# Fitting a minibinder to a site-specific integrase

The site on this target, a site-specific integrase, mixes large aromatic side chains with charged ones. A binder has to cover tryptophan and tyrosine rings while offering partners to the arginines, lysines and aspartate beside them, because taking a charge out of water is costly unless something replaces that water.

The target sequence: MPRYKKDWWEKAKQFQEKLISLEEIKQMLPKCRDWQERVCLLLLYYTGARPSEIVLLRVENVRKFRNRIIVQIPTKKGGISRTIFLPLNELTKEIIDHLNRNPEEPLMPRIKHPWNIRDMVYRASENKYTAYFFRHNRISKLANKGYDIYTLKHFKGAKTITSVEPYIVLAGQDLRKLAKDLD

The starting minibinder, 69 residues long: SEVTHFEVKEIYPTLRRLMKKYGVTPEEVYKFMNVDPDDLLEKLVREFRESPFDTPEEFLENVIKKLLQ

Co-folded model of the target and the binder:
Amino acid sequence: MPRYKKDWWEKAKQFQEKLISLEEIKQMLPKCRDWQERVCLLLLYYTGARPSEIVLLRVENVRKFRNRIIVQIPTKKGGISRTIFLPLNELTKEIIDHLNRNPEEPLMPRIKHPWNIRDMVYRASENKYTAYFFRHNRISKLANKGYDIYTLKHFKGAKTITSVEPYIVLAGQDLRKLAKDLD
Amino acid sequence: SEVTHFEVKEIYPTLRRLMKKYGVTPEEVYKFMNVDPDDLLEKLVREFRESPFDTPEEFLENVIKKLLQ
């Protein structure tokens, strides 16, 4: 018996993943049910945090500082907590619009489980994206900008560089970027 | 090898539908697969790659049936 359909497996191998644009996020936001889903989507897109980490966020983990939003990402088994600085603009402002509450209160009280995030993303993207892809999308974008493997490891909240190495390899495949520095 | 967005899109909708059909919760699937919630879909894709099944539906039906035993 074959271990997989040849057609399916070959399609999966040939698939080139298109990264998620900011314009696509802007199109997904109106399809969120409430402010909690919008804030969840924005956090997922910008931080690339695991759904299990996003659901642990409390009001005290998020604050405004100058032109930044500071997000202290908690973690559990298999990860490392970290602080991520987001841009503050008209799009991300909603992340801080709901902070006048008890500091220990969940940031998004209705979004309690990683599966809630998966369902929301799939619905808001009209079946185009899964929450799984958001983390890969963010790390890929940072790798393409040339950030080093240890910076990406810290941003990702990863215990080892092994999970980051594929992103560095893919980003380095375009050696044309080096031309300006070889002189 | 890396799990692709294409592979996850082939697994996730089918899993969601079968869980509803058989009345199985995500928590029951995490427990059965012995996996963190964040890693479930990747683990299922990798197991499907190594399985004798031809389609995600056949593979996931088998997973759910074993869970219900």
């Amino acid at each position: 018996m074959p271990r997989y359909k040849k057609d399916w497996w070959e399609k999966a191998k040939q698939f080139q993943e298109k990264l998620i644009s900011l314009e696509e996020i802007k199109q997904m936001l109106p399809k969120c049910r409430d402010w909690q889903e919008r804030v969840c989507l924005l956090l997922l897109y910008y931080t690339g945090a695991r759904p299990s980490e996003i659901v642990l966020l409390r009001v005290e983990n998020v604050r405004k500082f100058r032109n930044r939003i500071i997000v202290q990402i908690p973690t559990k088994k298999g990860g490392i907590s970290r602080t991520i600085f987001l841009p503050l603009n008209e799009l991300t402002k909603e992340i801080i619009d709901h902070l006048n509450r008890n500091p220990e209160e969940p940031l998004m009280p209705r979004i309690k489980h990683p599966w809630n995030i998966r369902d929301m993303v799939y619905r808001a993207s009209e079946n185009k994206y899964t929450a799984y892809f958001f983390r890969h999308n963010r790390i890929s974008k940072l790798a393409n900008k040339g950030y080093d493997i240890y910076t990406l490891k810290h941003f990702k909240g990863a215990k080892t560089i092994t999970s980051v190495e594929p992103y560095i390899v893919l980003a380095g495949q375009d050696l044309r970027k080096l031309a300006k520095d070889l002189d | 090898s890396e799990v692709t967005h294409f592979e996850v899109k082939e697994i996730y909708p089918t899993l969601r539908r079968l869980m509803k059909k058989y009345g199985v919760t995500p928590e029951e699937v995490y427990k059965f697969m012995n996996v963190d919630p964040d890693d479930l879909l990747e683990k299922l894709v990798r197991e499907f790659r190594e399985s004798p099944f031809d389609t995600p539906e056949e593979f996931l039906e088998n997973v759910i049936k074993k869970l219900l035993q």

Every structure here, and every gain, loss or tie, is a computed estimate rather than a measurement. Each design makes one edit to the best so far, called the working design, and is compared with it. Edited residues always belong to the binder.

## Around the target's W115 and R118

What does P37D do in the binder's third helix, where proline rests against the target's P114 and hydrogen-bonds through its backbone to R118? The score is about level, so the edit is set aside. Aspartate keeps the P114 contact, hydrogen-bonds to target W115 and forms a salt bridge with R118, as binder D38 now does too. Binder Y30 loses its bond to R118, however, which may help offset the gains.

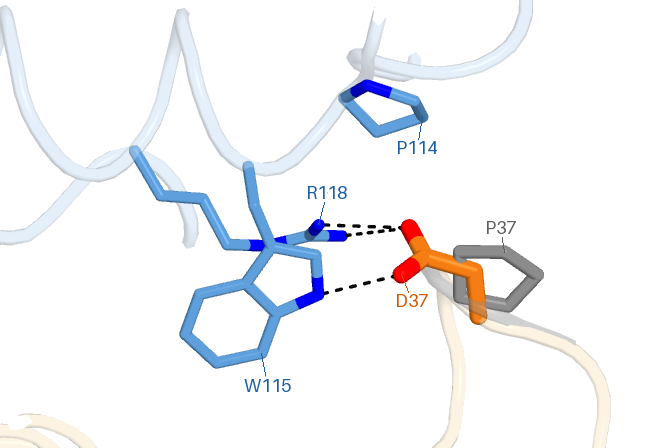
P37D beside target P114, W115 and R118, with the old side chain gray, the new one orange and target residues blue. Each close-up shows one of several predicted models, with close polar atoms joined by dashes; the discussion ignores those that don't recur across predictions.

How does Y12W fare in the first helix, where tyrosine lies against the target's W115, R118, Y122 and T130 and hydrogen-bonds to D119? The design is far inferior by the score. No reliable placement of the binder emerges, so a poor fit for the larger ring is only a guess.

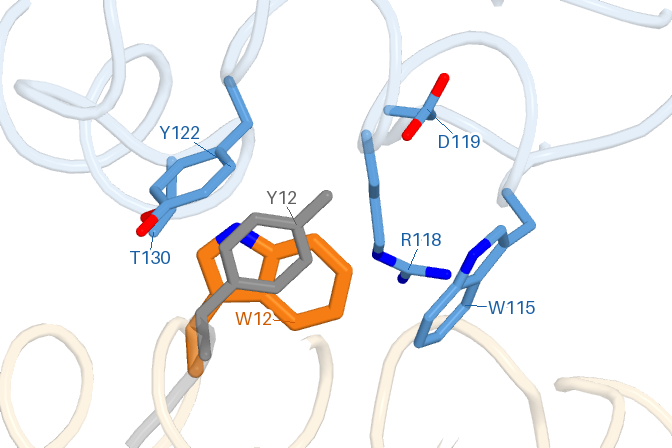
Y12W among target W115, R118, D119, Y122 and T130.

Binder D38 touches the target's R50 and hydrogen-bonds to both the side chain and backbone of S52, so what follows when D38E lengthens it? The result is inferior by the score. Glutamate gains a salt bridge to R50 but loses the backbone bond, and several contacts near the binder's N-terminus rearrange. The shorter acid probably suits the spacing here.

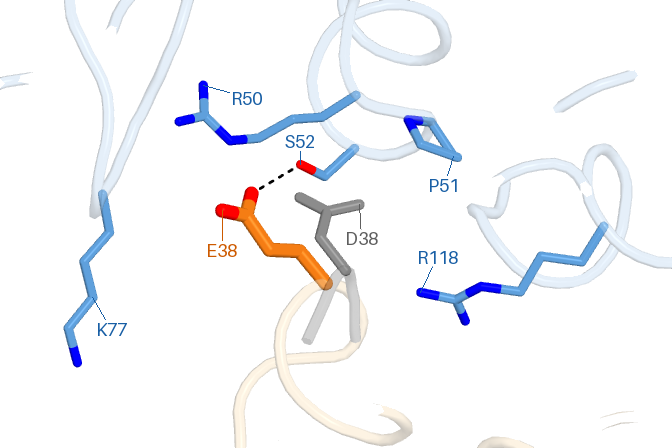
D38E with target R50, S52 and their neighbors.

Does E50Q matter, given that this third-helix glutamate has no lasting contact with the target? The design roughly ties, and E50 stays. Glutamine finds no steady partner either, which likely explains why removing the charge does so little.

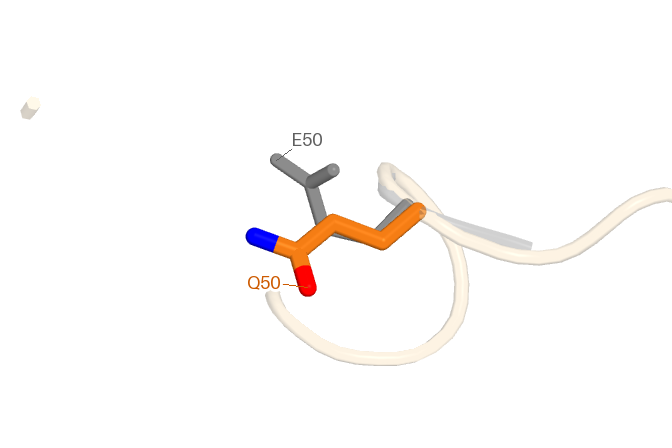
E50Q, with no target residue near enough to draw.

What about Y30K, which replaces a second-helix tyrosine hydrogen-bonded to the target's R118? By the score, it is far inferior. The binder's position becomes uncertain. Losing a ring while putting a positive charge near an arginine is a plausible cause.

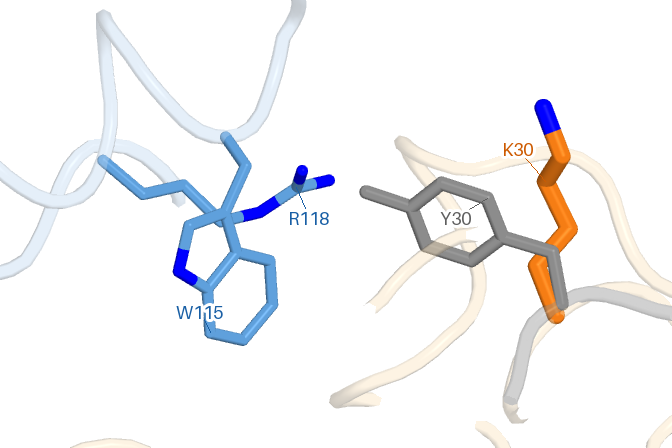
Y30K laid onto the earlier design's pose, beside target W115 and R118.

## Along the binder's first helix

Binder K9 touches the target's K128 and hydrogen-bonds to the backbone of N127 and K128, so how does K9L compare? It is superior by the score and becomes the working design. Leucine gives up the hydrogen bonds but still lies against K128. It may cover that lysine's hydrocarbon stem without bringing a second positive charge close.

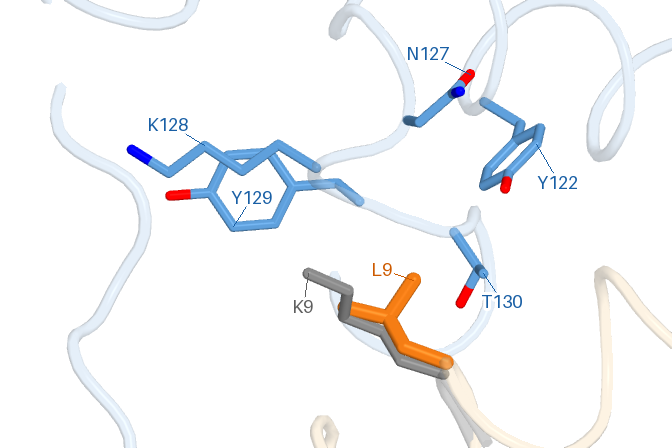
K9L beside target Y122 and residues N127 through T130.

What happens with F6M, where the phenylalanine nestles among the target's W8, K11, A12 and F15? The score hardly moves, and F6 remains. Methionine only grazes W8 and F15, but binder S1 and T4 now reach target W9 and A12, respectively, perhaps making up the difference.

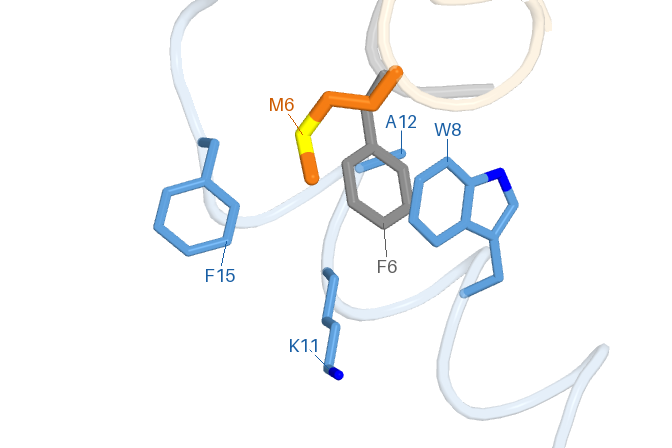
F6M among target W8, K11, A12 and F15.

With L9 in place, what does Y12W do to a tyrosine that has the same four packing partners and hydrogen-bonds to the side chain and backbone of target D119? This design is far inferior by the score. Tryptophan keeps those four partners but makes neither bond, and binder E7, R49 and S51 lose contacts near the target's N-terminus. The D119 bonds may be helping to hold this version of the binder in position.

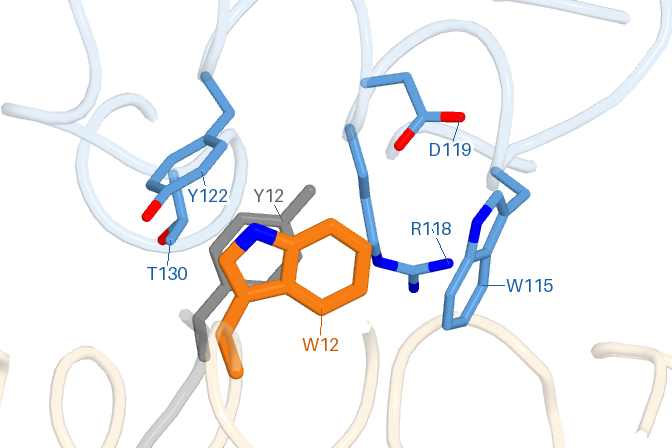
Y12W in the L9 binder, with target W115, R118, D119, Y122 and T130.

How does E7D play out, shortening a glutamate that leans on the target's W8 and A12? The score marks it as inferior. Aspartate forms a salt bridge with target K11 instead, the binder shifts, and its F6 loses touch with W8 and A12. The new charge pair apparently cannot repay the lost packing.

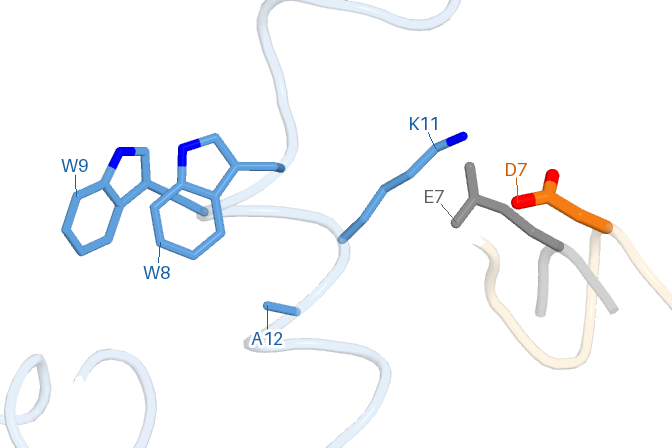
E7D near target W8, W9, K11 and A12.

## The target's surface from P114 to Y132

Binder E42 only brushes the target's Y132, so what comes of reversing its charge with E42K? The design is inferior by the score. Lysine settles against Y132, and binder V3 gains a backbone hydrogen bond to the same residue. These added contacts do not explain the decline.

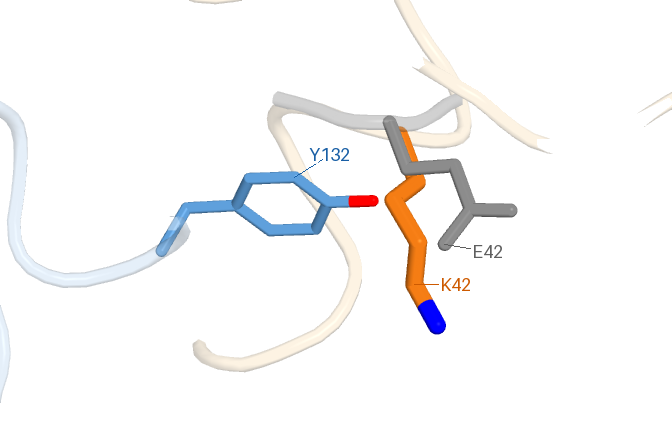
E42K beside target Y132.

What if R16W puts an aromatic ring where arginine forms a salt bridge with the target's D119? The result is inferior by a wide margin, with no dependable model of the complex. Tryptophan cannot supply the positive charge, which is probably what this position needs.

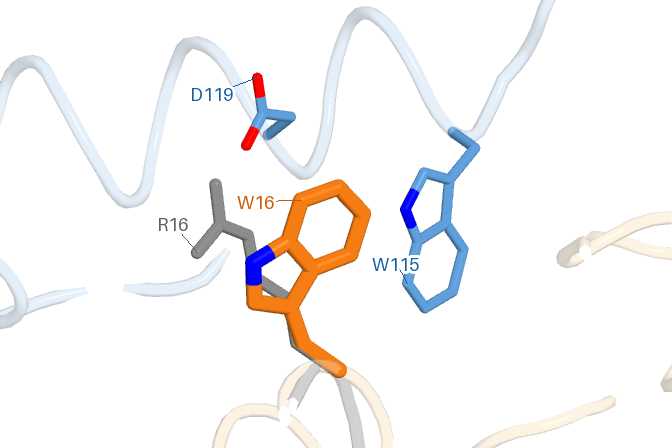
R16W with target W115 and D119.

How does P37D fare in the L9 binder, where proline still meets the target's P114 and bonds through its backbone to R118? Here it is superior by the score, and the working design now carries K9L+P37D. Aspartate again bonds to target W115 and pairs with R118, while binder R16 and L41 also close in on W115. Only K9L separates this from the earlier tie, so that leucine may let the interface settle more favorably around the acid.

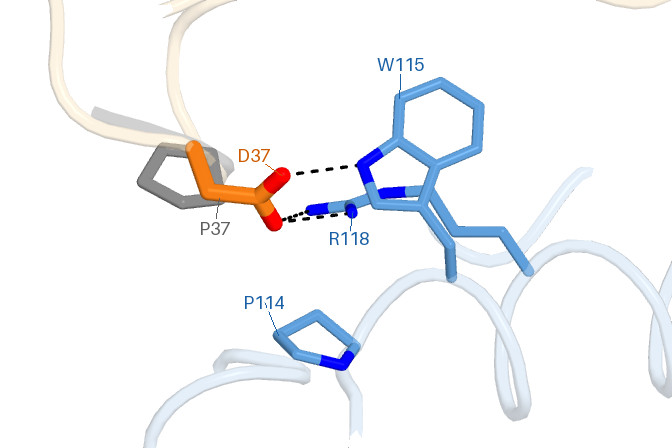
P37D in the L9 binder, beside target P114, W115 and R118.

## The binder's N-terminus and first helix

Binder S1 has no steady partner on the target, so what does S1F change? The design is about even by the score and is not kept. Phenylalanine reaches the target's W9, A12 and K13, and contacts around target H113 and W115 reshuffle. Packing from a loose chain end may simply be worth little.

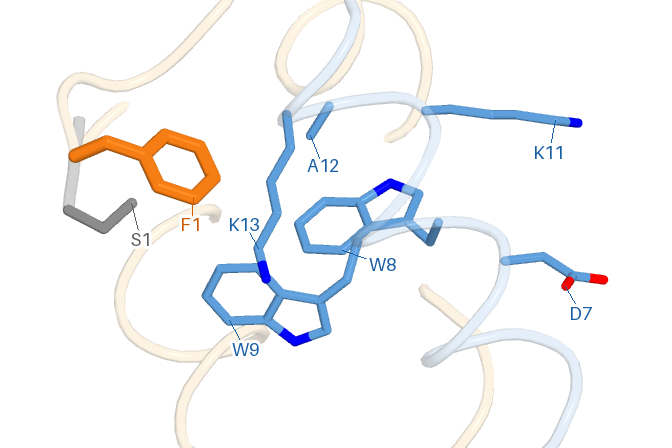
S1F near target W9, A12, K13 and their neighbors.

With L9 and D37 both present, what is the effect of Y12W, where tyrosine still touches the target's W115, R118, Y122 and T130 and bonds to D119? The design is superior by the score, and W12 joins the working design. Tryptophan lies against R118, D119 and Y122. Binder L15 reaches target W115, binder P26 meets target H113, and binder H5 bonds to the backbone of target T130, although binder D38 and L41 lose contacts. Since only P37D distinguishes this from the previous Y12W design, D37 may anchor the binder well enough to trade tyrosine's hydrogen bond for a broader ring.

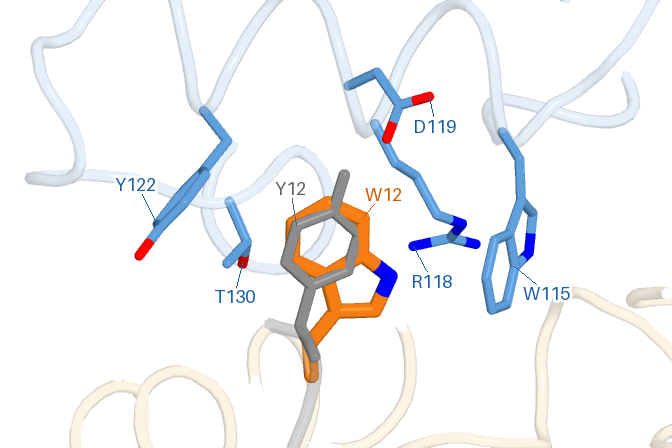
Y12W in the binder carrying L9 and D37, with target W115, R118, D119, Y122 and T130.

Binder E7 now rests on the target's W8 alone, so how does the nonpolar edit E7L compare? It proves far inferior by the score, and the binder cannot be placed with confidence. Taken with E7D, this suggests that glutamate's reach and shape matter here.

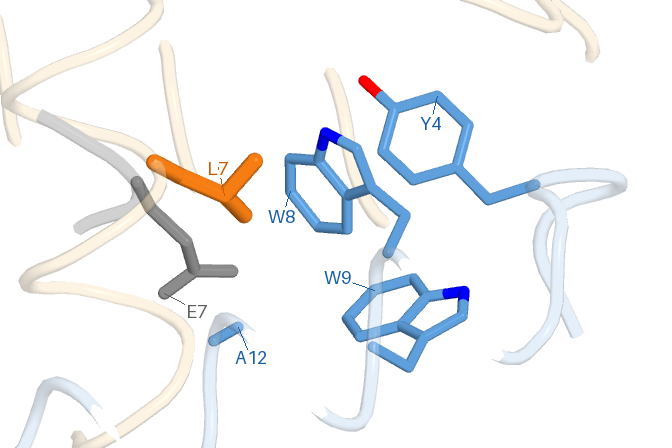
E7L near target Y4, W8, W9 and A12.

What does R16L do, now that the arginine both lies against the target's W115 and pairs with D119? By the score, the design is far inferior. No trustworthy arrangement emerges, as with R16W, again suggesting that a nonpolar side chain cannot stand in for the salt bridge.

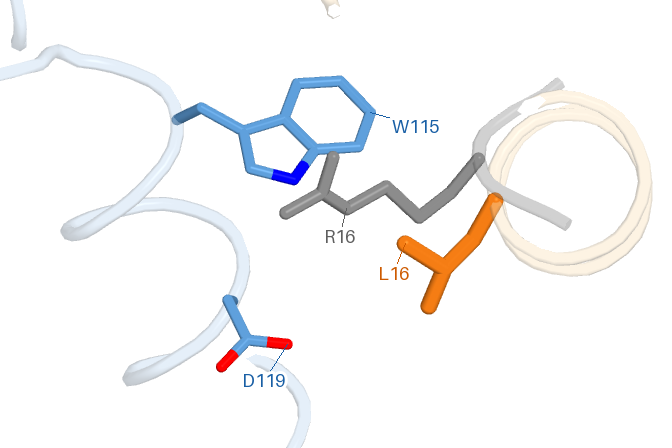
R16L with target W115 and D119.

## The whole interface

The best design carries K9L+Y12W+P37D. It is far superior to the start by the score, and its interface is predicted with confidence.

Its sequence: SEVTHFEVLEIWPTLRRLMKKYGVTPEEVYKFMNVDDDDLLEKLVREFRESPFDTPEEFLENVIKKLLQ

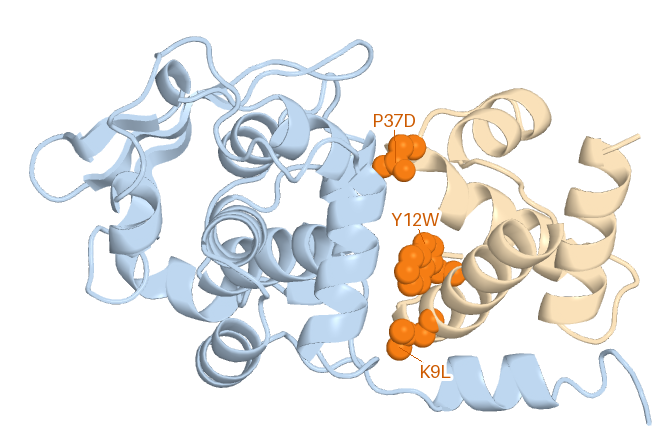
The final complex, with the target pale blue, the binder pale orange and the side chains changed by K9L+Y12W+P37D as orange spheres.

The predictions favor a binder that surrounds the target's W115 and pairs the charges nearby. That means arginine at binder position 16 for target D119, aspartate at 37 for target W115 and R118, and the short reach of aspartate at 38 for target S52. Tyrosine is preferred to lysine at binder position 30.

Along the first helix, they favor leucine at 9 against target K128 and glutamate at 7 against target W8, while position 6 accepts phenylalanine or methionine. Some preferences depend on context: binder D37 helps only once L9 is present, and W12, against target Y122, only alongside both.

The predictions argue against nonpolar replacements at binder position 16, aspartate or leucine at 7, and lysine at 42. They also caution against chasing contacts for their own sake, since a new salt bridge can come at the price of packing or hydrogen bonds already in place.